The target is a cupin 2 conserved barrel domain protein from Actinomycetota, and the sequence shown may be a single domain of it. The site combines barrel strands bearing aromatic, aliphatic and histidine side chains with neighboring loops and a short helical stretch.

Target sequence: MKRVHRTDVKAEIVREPGAKETTHRKLIDTPDGADRFVLTEFEVSPNGSTPPHFHEWEHEIYVLEGSMGLVLPDQGRTEEVGPGEAIFIPRGEPHGFVTGPGQTCRFLVVAPCERPPVRNVFLSEDPYEYTQMPEYTSLLESK

Starting 63-residue minibinder: MELKFYLNGKQYLTSTSEPFTVDGKEYVIVRYHDKDEPDTEENAEYFLLQRVGDEWWTITDAI

All structures and binding outcomes here came from computational prediction, and none was measured. Edits always refer to binder residues, and each variant was built on and compared with the working design, the best so far. The starting design had no reliable predicted pose.

## Variant 1: Q50V

Q50V decreased predicted affinity and was dropped. It replaced a polar side chain on the binder's fifth strand with a branched hydrophobic one, but neither version docked convincingly, so contacts could not explain the decrease.

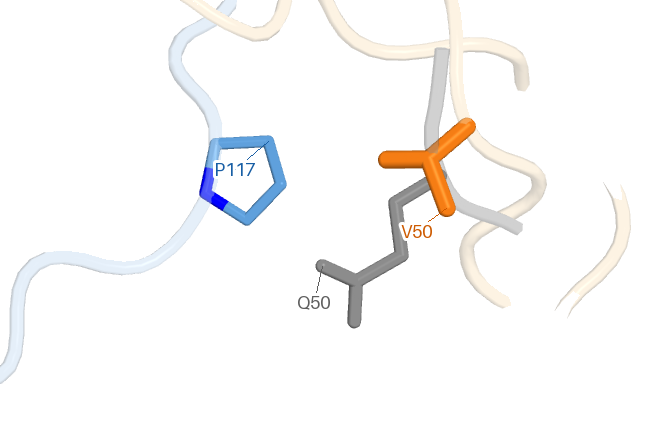
Q50V near target P117, with the old side chain gray, the new one orange and target residues blue. The close-ups each come from a single predicted structure, whose polar contacts are dashed; the description keeps to bonds found in a majority of the models.

## Variant 2: Q50V/W57E/D61L/I63Y

This combination scored below the starting design and was discarded. It added a charge to the sixth strand, removed one from the C-terminal tail and enlarged the last residue. The pose remained uncertain, and no single edit could be blamed.

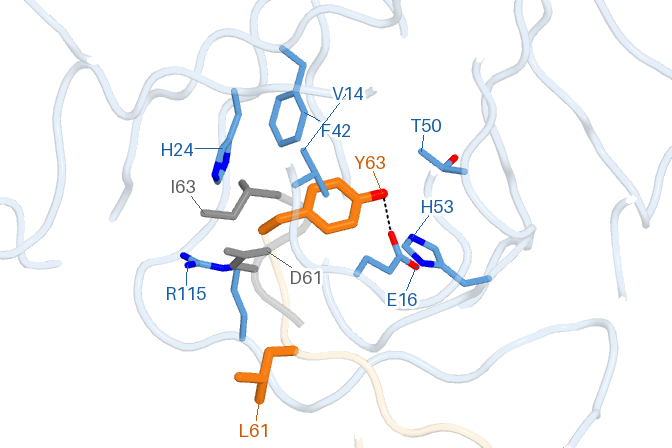
I63Y and D61L with target V14, E16, H24, F42, T50, H53 and R115.

## Variant 3: G9E

G9E was expected to enhance affinity and became the working design. A credible pose emerged in which the new glutamate, in a binder loop, formed a salt bridge with target K20. Glycine offers no such charge, and replacing it may also have steadied the loop.

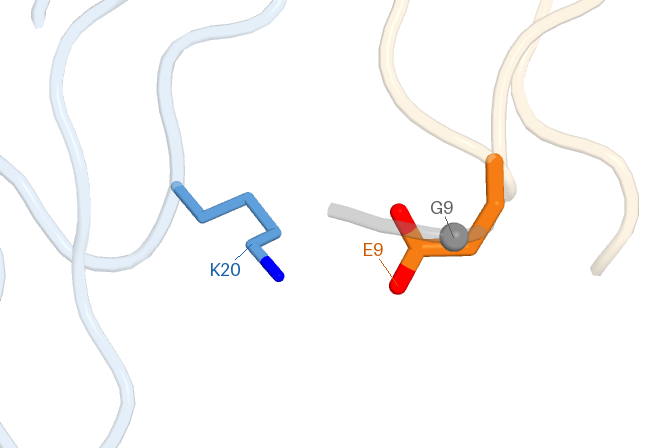
G9E beside target K20, with the old binder overlaid on the new pose.

## Variant 4: Y6I/E45Q

Y6I/E45Q left predicted affinity about level and was not kept. On the first strand, Y6 had rested against target P51, N120 and F122, while E45 on the fifth had paired with target R15. Neither replacement held a contact. The binder shifted, and its T60 gained a hydrogen bond to the target's R15 backbone, perhaps offsetting some losses.

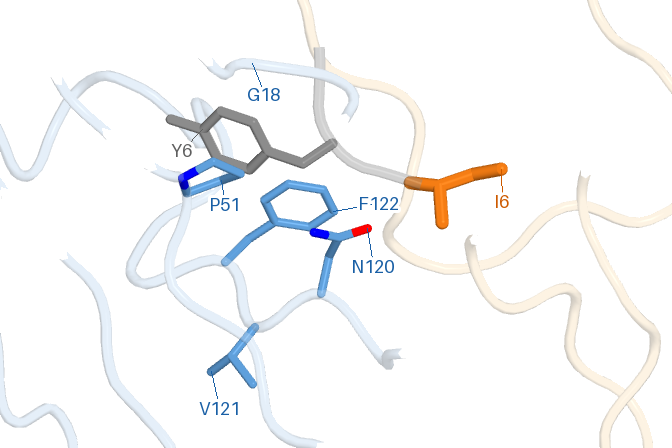
Y6I with target G18, P51, N120, V121 and F122.

## Variant 5: E9R/Q11E

Predicted affinity hardly moved with E9R/Q11E, so the working design stayed. In a shifted pose, R9 only grazed target D126 instead of pairing with K20, and E11 lost glutamine's hydrogen bond to the target's G18 backbone. This suggested that the K20 salt bridge was dispensable.

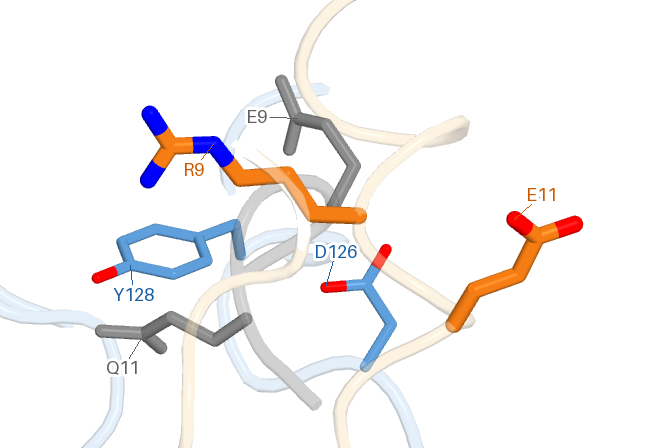
E9R and Q11E with target D126 and Y128, the old binder overlaid on the new pose.

## Variant 6: Q11I/A62L

Q11I/A62L was expected to reduce affinity and was rejected. No dependable pose survived. Isoleucine could not make the second-strand glutamine's hydrogen bond to target G18, and leucine may have crowded the tail where A62 had brushed target V14, E16 and F42. Their effects were not separated.

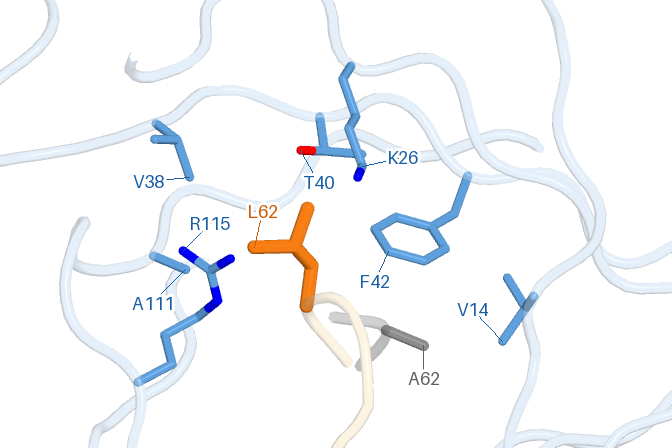
A62L with target V14, K26, V38, T40, F42, A111 and R115.

## Variant 7: K35L/T58I/I59F/A62G

These edits together scored above the working design and were carried forward. On the sixth strand, I58 kept threonine's backbone pairing with target V118, gave up side-chain contacts with V118 and N120, and packed against P17. F59 extended its predecessor's contact with target P117 to P116, plausibly because aromatic rings sit well on prolines.

G62 remained in light contact with the target, and position 35 made no lasting contact in either form. As the pose shifted, binder D61 engaged target R15 and binder E55 met R119. No edit could take sole credit.

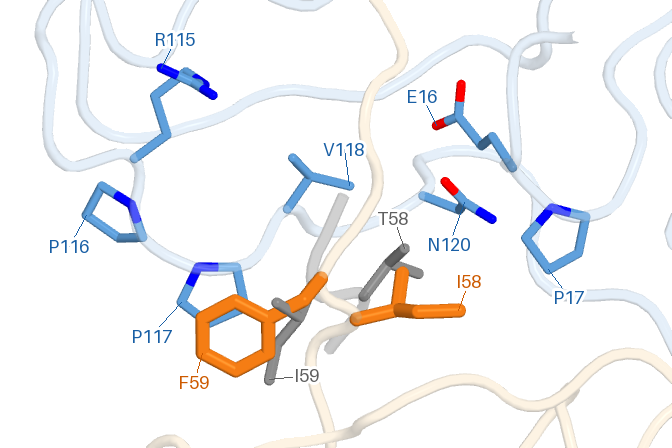
T58I and I59F with target E16, P17, R115, P116, P117, V118 and N120.

## Variant 8: K10N/T16V

Predicted affinity increased with K10N/T16V, and both edits were retained. Neither loop position held a contact before or after, and binder E55 lost its packing against target R119. The contacts did not account for the gain.

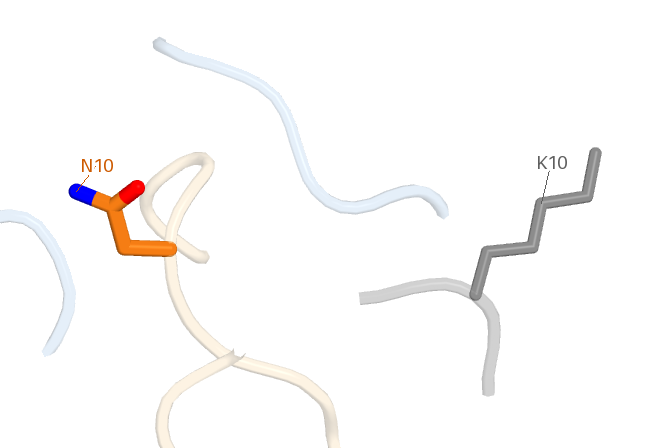
K10N, with the old binder overlaid on the new pose and no target residue close enough to draw.

## Variant 9: L7Y

L7Y scored far below the working design and was dropped. The first-strand leucine had no stable target contact, and tyrosine merely skimmed target F122. The binder moved, gaining some contacts but losing D61's packing against target R15. The larger, more polar ring may have disturbed how the strand sat.

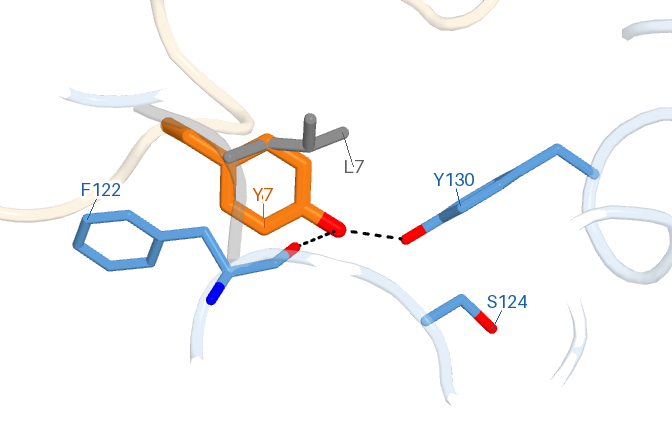
L7Y with target F122, S124 and Y130, the old binder overlaid on the new pose.

## Variant 10: I63T

I63T decreased predicted affinity, so isoleucine stayed. This terminal residue had nestled among target F42, H59, F97, F107 and V109 in the barrel. Threonine kept only the F42 packing, although in the shifted pose its backbone hydrogen bonding spread from target H53 to H55, H59 and H95. Those polar contacts apparently could not replace the burial of a hydrophobic side chain.

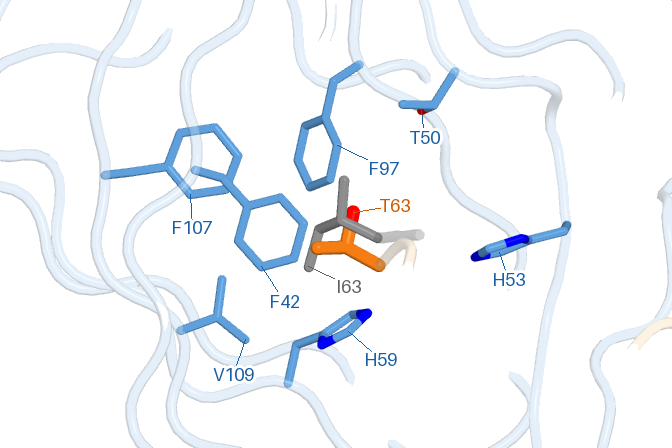
I63T with target F42, T50, H53, H59, F97, F107 and V109.

## Variant 11: S15P

S15P was expected to enhance affinity and joined the working design. Neither residue at this second-strand position held onto the target, but binder Y6 gained packing against target E125 and D126, and binder L7 against P17. Proline restricts the backbone and may have helped position the neighboring strand.

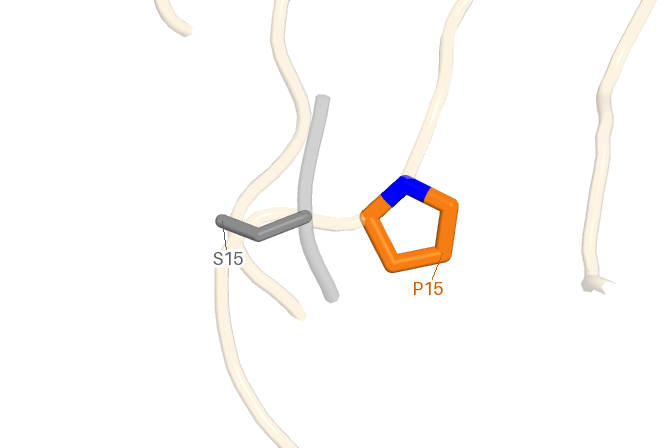
S15P, with no target residue close enough to draw.

## Variant 12: E37V

E37V made no appreciable difference to predicted affinity and was not adopted. Both the charged and the hydrophobic side chain at this loop position lacked a steady target contact, consistent with the neutral result.

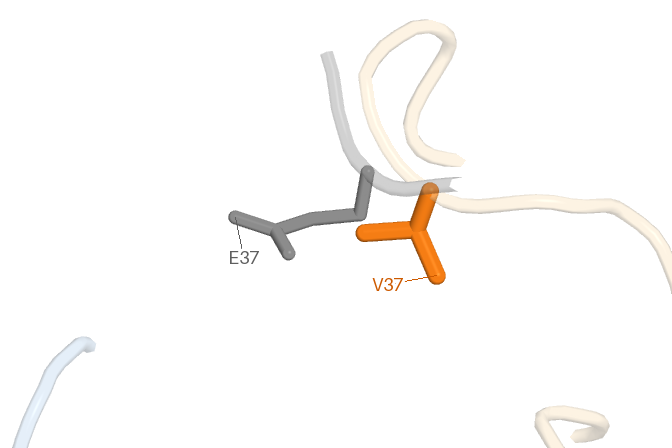
E37V, with no target residue near enough to show.

## Variant 13: E2D/S17D/E37V/V52I

Predicted affinity rose with this set, which became the working design. Loop positions 2, 17 and 37 remained uninvolved in the interface, while the longer I52 on the fifth strand just reached target P117. Binder Q50 and F59 lost packing against target P117 and P116, respectively. E37V had been neutral alone, and the source of the gain was unclear.

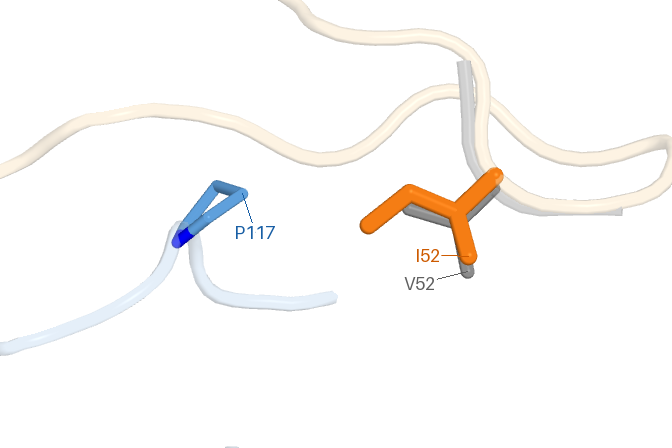
V52I beside target P117.

## Variant 14: Y6W

Y6W was expected to reduce affinity sharply and was discarded. By now Y6 paired its backbone with target S124 and lay against E125, D126 and P127. Tryptophan held none of these contacts, and binder L3 and L7 lost packing too. The bulkier ring probably did not fit this arrangement of the first strand.

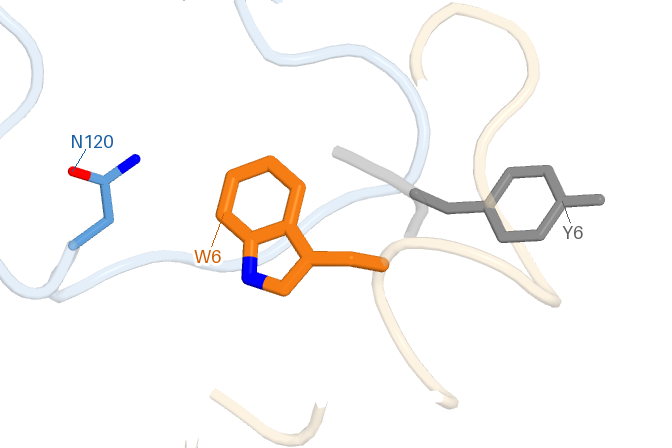
Y6W near target N120, with the old binder overlaid on the new pose.

## Variant 15: E9I

Predicted affinity fell steeply with E9I, and glutamate was retained. E9 had come to pair its backbone with target P127, pack against Y128 and Y130, and hydrogen-bond to Y130. Isoleucine only brushed target L123, S124 and E125, and the shifted binder lost Y6's pairing with S124. Since arginine had been tolerated alongside Q11E in an earlier pose, a long, flexible polar side chain may suit this loop better than a branched hydrophobic one.

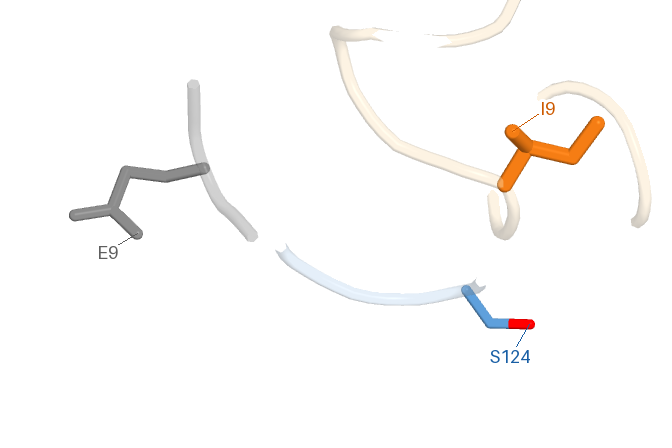
E9I near target S124, with the old binder overlaid on the new pose.

## Variant 16: F5R

F5R scored well below the working design, a large loss, and was rejected. The first-strand phenylalanine had packed against target L123, whereas arginine found no stable partner. Binder Y6 also lost its pairing with target S124, and new contacts from binder Y12 evidently did not compensate. A charge was probably a poor match for the leucine surface.

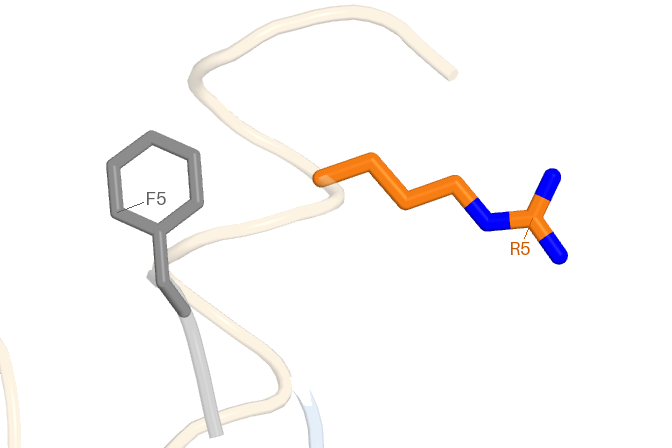
F5R, with the old binder overlaid on the new pose and no target residue within drawing range.

## The final design and the target's preferences

Variant 13 was the best overall, with a confidently modelled interface and far higher predicted affinity than the start. It carried E2D/G9E/K10N/S15P/T16V/S17D/K35L/E37V/V52I/T58I/I59F/A62G.

Final sequence: MDLKFYLNENQYLTPVDEPFTVDGKEYVIVRYHDLDVPDTEENAEYFLLQRIGDEWWIFTDGI

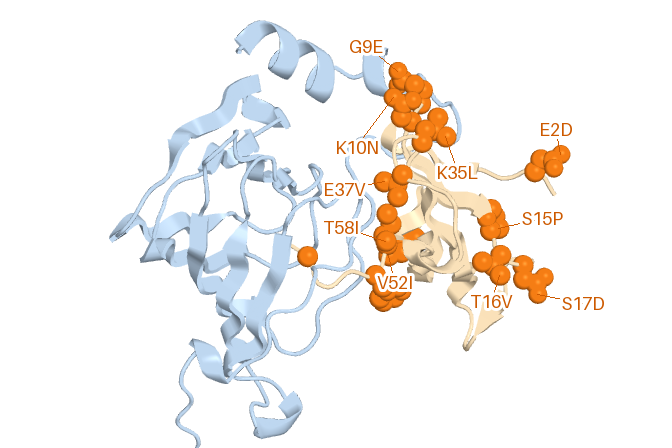
The final complex, with the target pale blue, the binder pale orange and side chains that differ from the start as orange spheres.

The predictions favor a hydrophobic terminal residue, I63, filling the barrel pocket around target F42, F97, F107 and V109. They also favor a first strand and adjoining loop laid along target L123 to Y130, with nonpolar F5 against L123, Y6 pairing with S124, L7 against P17 and L123, and polar E9 reaching Y130.

Further modelled support came from binder W57, I58 and F59, whose hydrophobic side chains covered target F54, P17 and P117, with I58 pairing its backbone with V118. Binder F47 also lay against target P17, acidic E55 paired with R119, and D61 hydrogen-bonded to R15 and H24. These contributions were not tested individually.

The predictions argue against a small polar residue at binder position 63, arginine at 5, larger rings at 6 or 7, and a branched hydrophobic residue at 9. They favor keeping proline at 15, which seemed to help the first strand settle without itself contacting the target.